# Working through a minibinder interface on a Burkholderia multivorans transcriptional regulator

The target is a transcriptional regulator from Burkholderia multivorans, or possibly one domain of it.

Target sequence: MATKRSQKIPPPQRVEGIVFHVALHFDRWVEVIGVPFEHRGRTWAIHRSTLSDPHTPALYSVSDVETGRSLGHIMEPSIDGARTTAIQIIDRATPEQWTEFFRVAKPRARARTASA

Starting binder: MISNSLFPMISDEDLEKIAKKMEKIAELIKAGKEKKAARKIRRIYRKNPDAVIEYLDYLYGLRIELSEKNRRLLKVLRRVILEERAQ

A model of the two together, with the target as the first chain:
Amino acid sequence: MATKRSQKIPPPQRVEGIVFHVALHFDRWVEVIGVPFEHRGRTWAIHRSTLSDPHTPALYSVSDVETGRSLGHIMEPSIDGARTTAIQIIDRATPEQWTEFFRVAKPRARARTASA
Amino acid sequence: MISNSLFPMISDEDLEKIAKKMEKIAELIKAGKEKKAARKIRRIYRKNPDAVIEYLDYLYGLRIELSEKNRRLLKVLRRVILEERAQ
């Protein structure tokens, strides 16, 4: 039997949402609505994981709004949990990891330059 | 959150190794052996959670084009990951 929590239900929160596109493998994108926050000079958004299933509890991921690239493998059952995890991941990034994240996660499909 | 990696950065070769294992697991699911499939996924996840999550993302990237067995595999992967993160 799980430990019973007290009957403290957080009050409802109104949040602003933004519509953006999350980058998927193999040059695919999905439109999502997310709760934005600023951290380390970027706008991030907490959104339903692209892995969510209507028959399971909602899972939340965090992605960079401009590039659509998702942070790590965040799959948290709450918005606050996803935000907290994202901040921890972002704070642990070395400058080299930071630069690499945005270099390889280009915001648009590559121009066809295969003739090079 | 067990991963030290900030970003999902498995190699193509590592993804292919995981894909071979997952294809066999999908056959177990097709054969009705879902509990066995989940146990195998759990063992793989505990050794390399990033690779399992990357494979889940790869399956999701195929969208609604997934075969029935891979759609079911996606559901089992989700369940196992949630269970492992919870306890």

Nothing here has been tested at the bench: all structures and effects on binding are model predictions.

## 1. Positions 8, 9 and 16

After changing the binder's proline 8 to valine, methionine 9 to asparagine and glutamate 16 to lysine, predicted affinity is higher. Val8 keeps proline's place against target Gly72 and His73, and Asn9, like methionine, only grazes target Arg69. Lys16 reaches target Phe26, where glutamate had no stable contact, and binder Ile10 and Asp12 gain hydrogen bonds to target His25 and Phe26. A firmer hold on that pair may explain the gain. All three replacements carry forward in what is now the current lead.

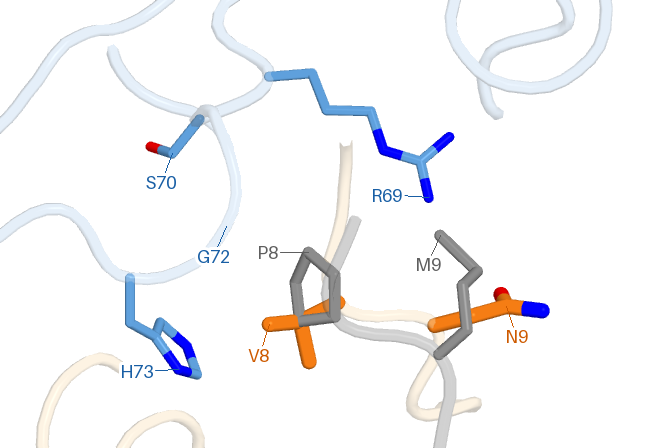
Proline 8 to valine and methionine 9 to asparagine near target Arg69, Gly72 and His73, with old side chains gray, new ones orange and target residues blue. Dashes in these pictures mark polar contacts in a single prediction; a bond that most other predictions lack is treated as absent in the text.

## 2. Positions 16 and 78

Lysine 16 to valine with arginine 78 to valine: predicted binding deteriorates sharply versus the current lead. Binder Arg78 had formed a salt bridge with target Asp53 and hydrogen bonds to the backbone of target Thr50 and Leu51. Valine's side chain can do neither, but the mutant cannot be placed reliably, so its contacts are unknown.

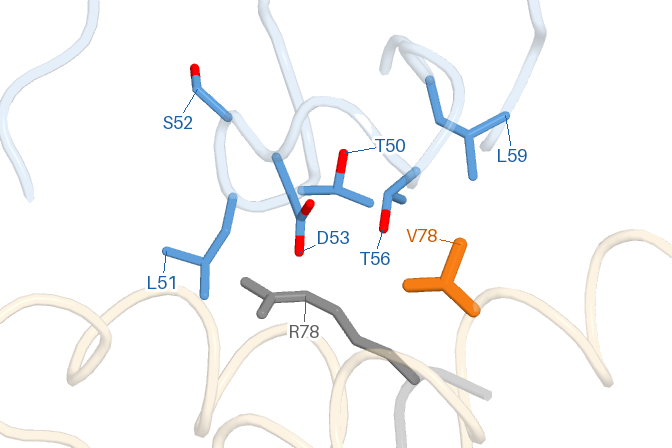
Arginine 78 to valine beside target Thr50, Leu51 and Asp53.

## 3. Positions 6 and 62

Against the current lead, leucine 6 to methionine plus leucine 62 to valine likely wins on binding. Leucine 6 lay against target Ile89; methionine also reaches target Leu71, Trp98 and Phe101, keeping the backbone hydrogen bond to Gly72. Its longer, flexible chain plausibly fits this hydrophobic patch better. Binder position 62 touches target Arg28 either way. Both replacements stay.

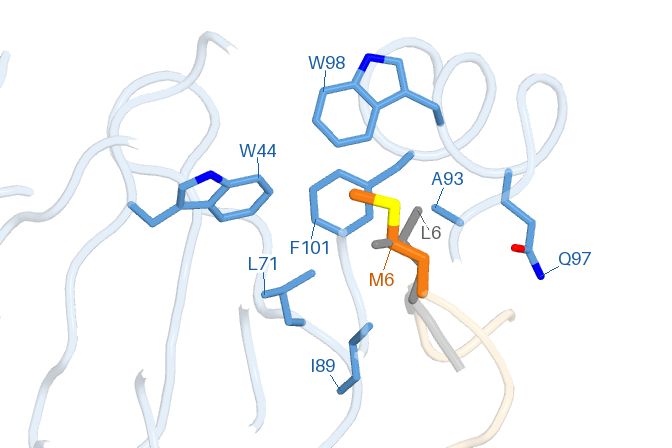
Leucine 6 to methionine among target Leu71, Ile89, Trp98 and Phe101.

## 4. Positions 8, 58 and 60

According to the prediction, valine 8 to leucine, tyrosine 58 to glutamate and tyrosine 60 to threonine together make the binder much worse at holding the target. The tyrosines had covered target Phe26 and Thr50, and valine had hydrogen bonded through its backbone to target Arg69. Losing the aromatic rings could be costly, but no trustworthy pose emerges to check this.

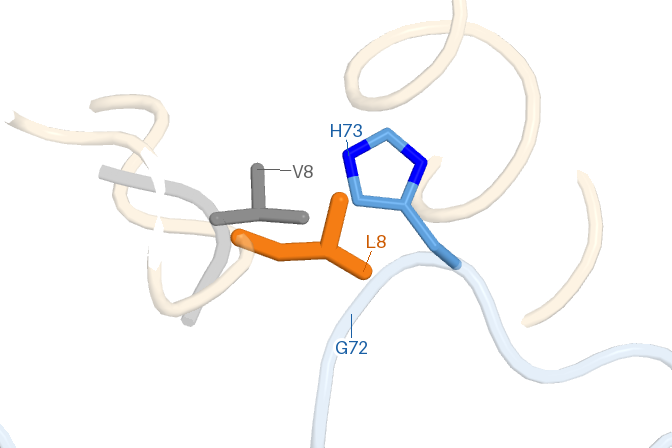
Valine 8 to leucine next to target Gly72 and His73.

## 5. Position 7

Changing phenylalanine 7 to isoleucine is expected to improve binding. This loop residue keeps target Glu100 and Phe101 as neighbors and trades Arg69 for Gln97. A compact, branched side chain may sit against the target helix more comfortably than a ring. The replacement acts alone, so it earns the credit and joins the current lead.

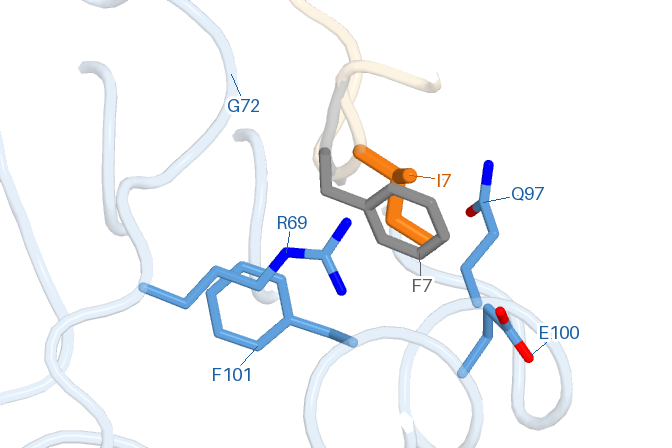
Phenylalanine 7 to isoleucine near target Arg69, Gln97, Glu100 and Phe101.

## 6. Positions 7, 16 and 57

The mutant with isoleucine 7 to phenylalanine, lysine 16 to glutamate and aspartate 57 to glutamate is predicted to be a worse binder than the current lead. Phe7 misses target Glu100, while Glu16 still touches target Phe26. Glu57 lacks aspartate's hydrogen bond to target Thr50, and binder Glu54 lets go of target His73. The result agrees with mutant 5, though any of the replacements could contribute.

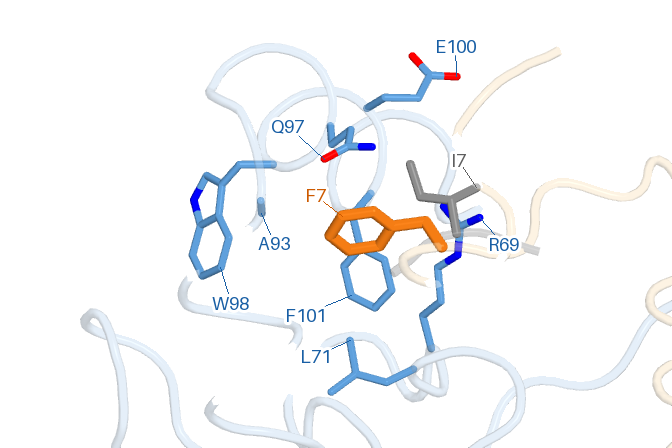
Isoleucine 7 to phenylalanine beside target Gln97, Glu100 and Phe101.

## 7. Positions 11 and 15

After serine 11 to phenylalanine and leucine 15 to tryptophan, computed affinity is far lower. Leucine had rested on target His25 and Phe26; tryptophan meets target Arg108 instead, and Phe11 finds no lasting partner. Binder Asp12 also loses its hydrogen bonds to His25 and Phe26. The added bulk probably keeps the binder's first helix from seating there.

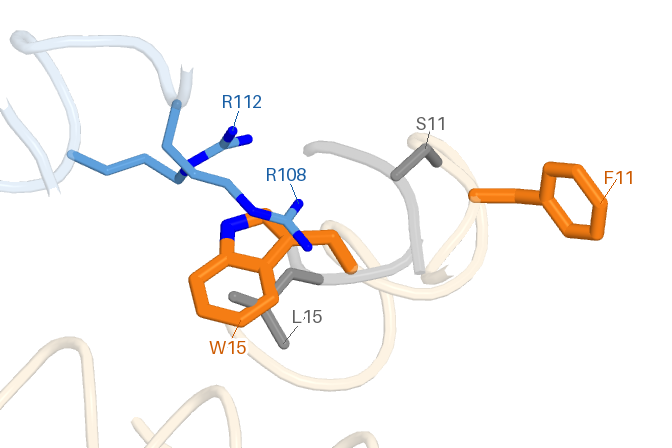
Leucine 15 to tryptophan and serine 11 to phenylalanine with target Arg108 and Arg112, the old binder overlaid on the new pose.

## 8. Positions 2 and 6

Isoleucine 2 to serine with methionine 6 to leucine: modelled binding falls below that of the current lead. Serine gives up isoleucine's contact with target His73 and Met75. Leu6 still covers the hydrophobic patch, even adding target Ala93 and Gln97, but lacks the backbone hydrogen bond to Gly72. Either loss might be responsible.

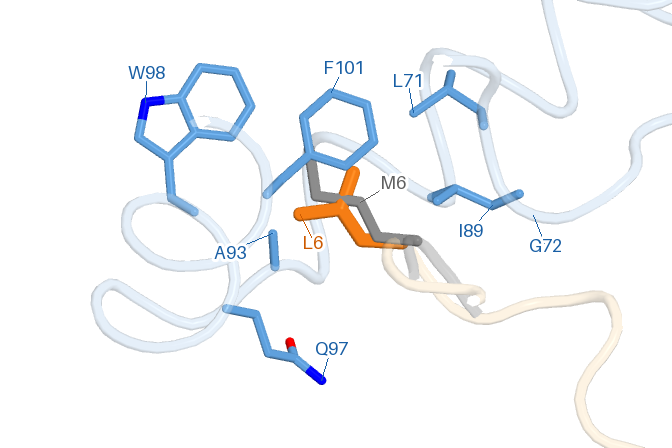
Methionine 6 to leucine among target Leu71, Gly72, Ile89 and Trp98.

## 9. Position 10

Against the current lead, isoleucine 10 to phenylalanine likely ties on binding. Isoleucine leaned on target His25, whereas the ring only brushes it, and the salt bridge between binder Glu65 and target Arg28 disappears. Neither contact seems essential. The current lead keeps Ile10.

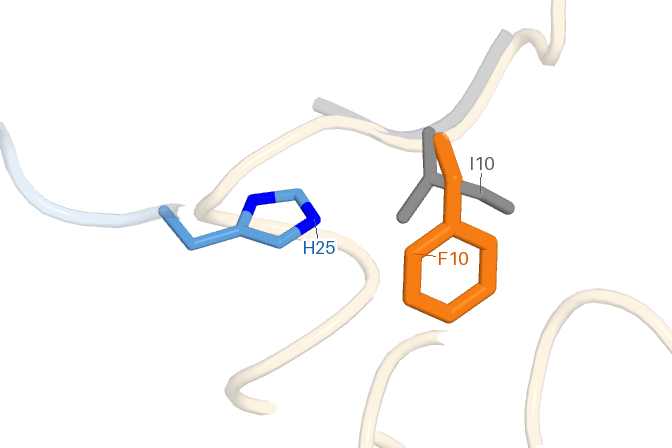
Isoleucine 10 to phenylalanine beside target His25.

## 10. Position 60

By the prediction, tyrosine 60 to proline leaves the binder far less able to hold the target. Proline still touches target Thr50, but it removes a large ring and a backbone amide hydrogen from the binder's third helix. Binder Ile81 loses target Leu51, and Ile10 and Glu65 lose their partners too. Such scattered changes suggest a distorted helix.

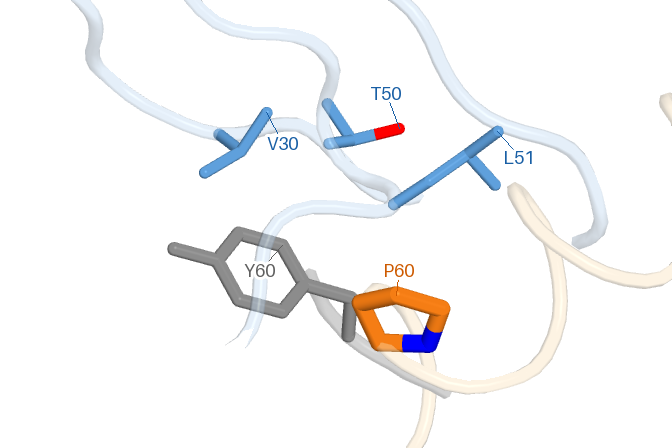
Tyrosine 60 to proline near target Val30, Thr50 and Leu51.

## 11. Positions 8 and 12

Valine 8 to leucine with aspartate 12 to isoleucine is expected to weaken binding greatly. Leu8 keeps valine's contacts with target Gly72 and His73. Ile12, however, has no polar side chain to take over aspartate's hydrogen bonds to target His25 and the Phe26 backbone, and binder Leu15 comes away from both residues. That points toward position 12, although Leu8 was also present in mutant 4.

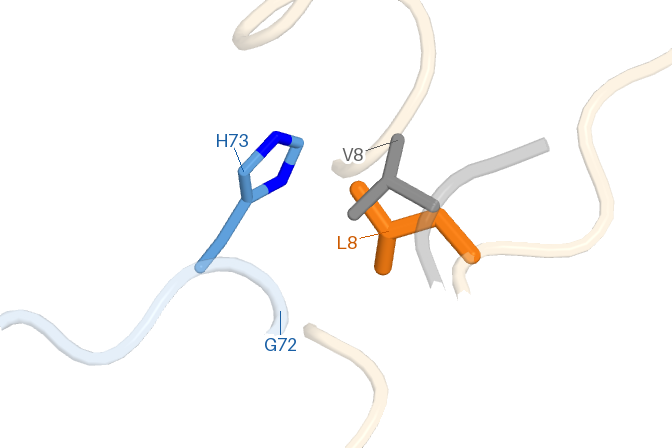
Valine 8 to leucine against target Gly72 and His73.

## 12. Positions 5 and 56

The mutant carrying serine 5 to phenylalanine and leucine 56 to phenylalanine is modelled as a much poorer binder than the current lead. Phe5 settles on target Ile89, which serine only skimmed, and Phe56 adds target Thr50 to leucine's contact with Leu51. Binder Ile10 loses target His25, but these contacts do not explain so large a drop.

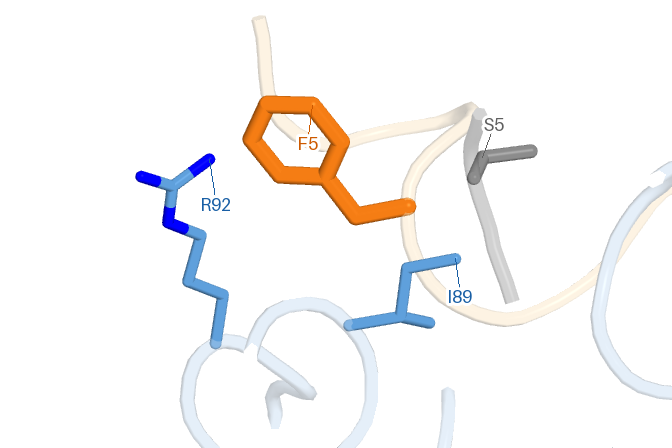
Serine 5 to phenylalanine near target Ile89 and Arg92.

## 13. Positions 57 and 78

After aspartate 57 to glutamate and arginine 78 to methionine, predicted affinity is much lower. Glu57 now hydrogen bonds to target Thr50 through a backbone link. Met78 preserves contact with target Leu51 but loses Asp53 and arginine's hydrogen bond to the Thr50 backbone. A long nonpolar chain appears to be a poor stand-in for the charged group, though Glu57 may share the cost.

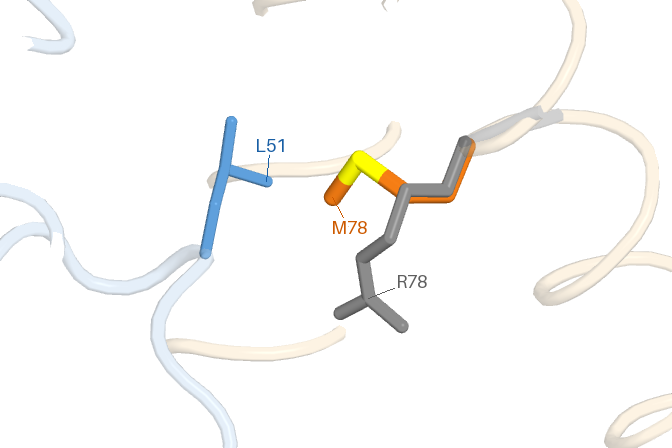
Arginine 78 to methionine at target Leu51, with the old binder superimposed on the new pose.

## 14. Positions 5 and 56

Serine 5 to asparagine with leucine 56 to histidine: predicted binding improves over the current lead. Asn5 makes only glancing contact with target Leu71, Gly72 and Ile89. His56 adds target Thr50 to Leu51, and binder Met6 gains target Gln97. Phe56 reached the same residues in mutant 12, so the difference may lie in histidine's smaller, polar ring or at position 5. Both replacements carry forward.

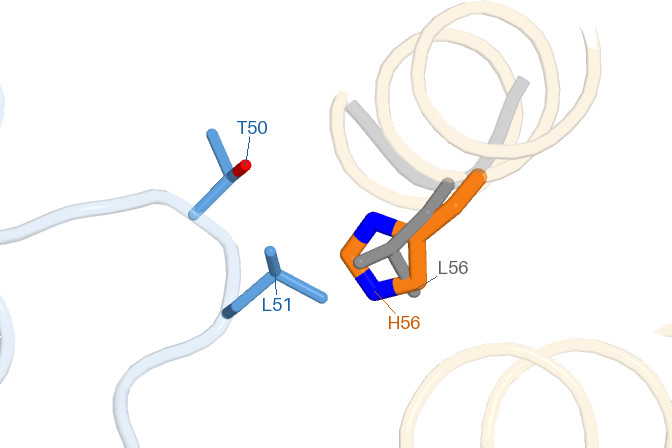
Leucine 56 to histidine beside target Thr50 and Leu51.

## 15. Positions 1 and 15

Against the current lead, methionine 1 to arginine plus leucine 15 to isoleucine likely comes out ahead on binding. Neither residue at position 1 holds the target steadily, and Ile15 meets target His25 and Phe26 just as leucine did. Binder Asp12 gains packing against His25 while Ile10 loses it, and binder Ile81 picks up target Met75. The contacts offer no clear cause, but both replacements are kept.

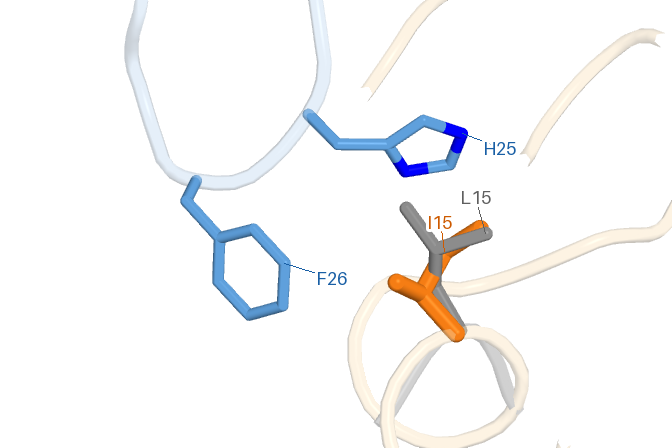
Leucine 15 to isoleucine against target His25 and Phe26.

## 16. Positions 7, 50 and 54

According to the model, isoleucine 7 to glutamine, aspartate 50 to asparagine and glutamate 54 to alanine make the binder far worse at holding the target. Both acids had hydrogen bonded to target His73, and Glu54 also to target His25. Those bonds vanish, Gln7 leaves target Gln97 and Glu100, the binder shifts, and its Asp12 loses its hydrogen bonds too. The carboxylates plausibly help position the binder on the histidines.

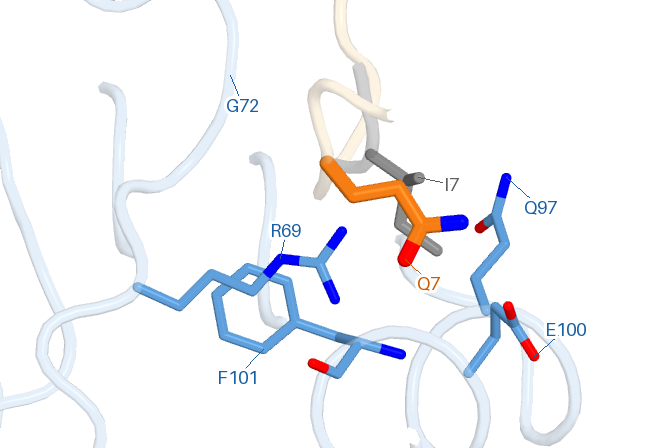
Isoleucine 7 to glutamine near target Arg69, Gln97 and Phe101.

## 17. Positions 12 and 78

Aspartate 12 to glutamate with arginine 78 to histidine is expected to weaken binding severely. Glu12 keeps the hydrogen bond to target His25 but loses Phe26, perhaps because it is one carbon too long. His78 still bonds to the backbone of target Leu51, yet, shorter and mostly uncharged, it loses the Asp53 salt bridge and the Thr56 hydrogen bond.

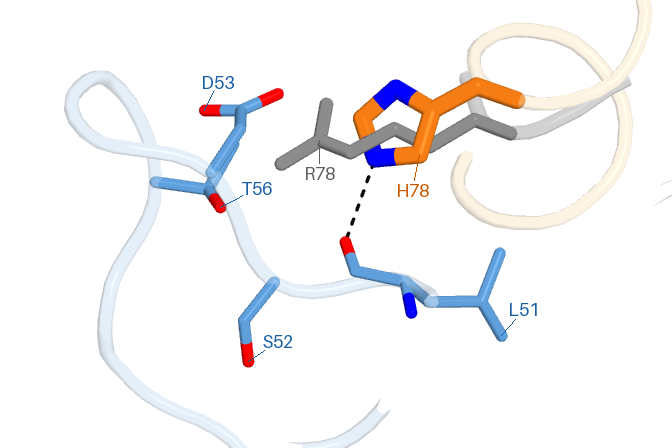
Arginine 78 to histidine by target Leu51, Asp53 and Thr56.

## 18. Positions 6, 7 and 15

The mutant with methionine 6 to leucine, isoleucine 7 to phenylalanine and isoleucine 15 to leucine is predicted to bind much less well than the current lead. Leu6 keeps target Gly72 and Ile89 and adds Arg92, but withdraws from Leu71, Ala93, Gln97, Trp98 and Phe101. Phe7 takes over part of that surface, while Leu15's contacts match isoleucine's. Each replacement reverses part of an earlier gain, so the penalty may be cumulative.

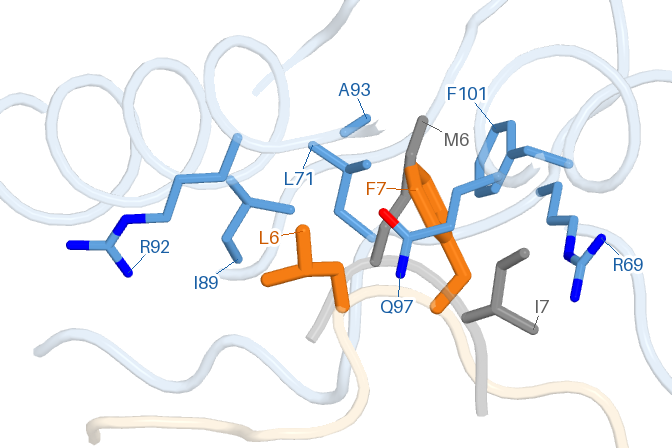
Methionine 6 to leucine and isoleucine 7 to phenylalanine near target Leu71, Ile89 and Phe101.

## 19. Positions 6 and 12

After methionine 6 to glycine and aspartate 12 to glutamate, modelled affinity is far lower. With no side chain, Gly6 vacates the hydrophobic patch, and its backbone bond to target Gly72 goes too. Glu12 makes no stable contact, and binder Lys16 leaves target Phe26. Two apparent anchors are lost at once, so their shares cannot be separated.

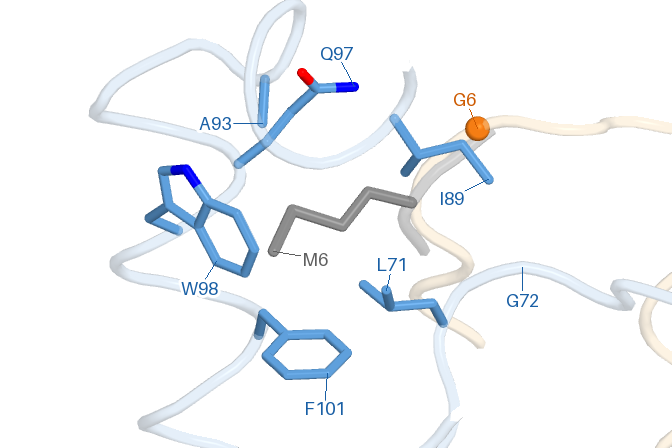
Methionine 6 to glycine amid target Leu71, Ile89, Trp98 and Phe101.

## What this target wants from a binder

The best design is mutant 15, which includes the replacements from mutants 1, 3, 5 and 14. It is predicted to bind far better than the starting binder, with a confidently modelled interface.

Final binder: RISNNMIVNISDEDIKKIAKKMEKIAELIKAGKEKKAARKIRRIYRKNPDAVIEYHDYLYGVRIELSEKNRRLLKVLRRVILEERAQ

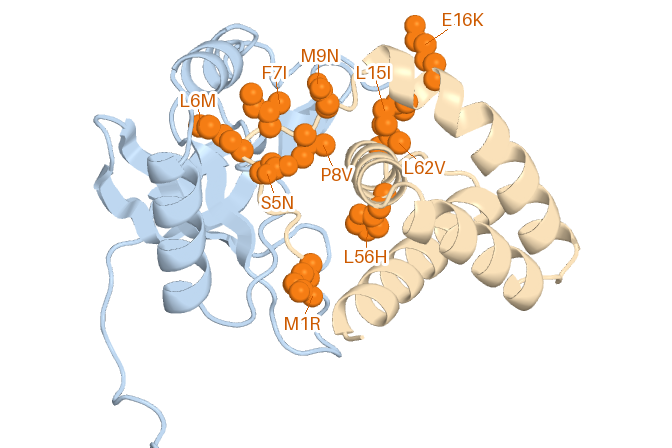
The whole final complex, target pale blue and binder pale orange, with side chains that differ from the start as orange spheres.

In the binder's N-terminal loop, the predictions favor a long, flexible hydrophobe, Met6, in the patch formed by target Leu71, Ile89, Trp98 and Phe101, with its backbone bonded to Gly72. Beside it they favor compact, branched Ile7 and Val8.

At target His25 and Phe26, they favor a short acid, binder Asp12, backed by Ile15, Lys16 and Tyr58. Binder Asp50 and Glu54 supply carboxylates to target His73. Along the target loop from Thr50 to Thr56, the favored binder residues are His56, Asp57, Tyr60 and Arg78, whose reach and positive charge suit target Asp53.

The predictions argue against proline at binder position 60, replacing Asp12 or Arg78, removing the acids at 50 and 54, and adding bulky aromatics at 5, 11 or 15. Only the effects of Ile7, Pro60 and the neutral Phe10 are isolated; the other preferences are inferred from combined replacements.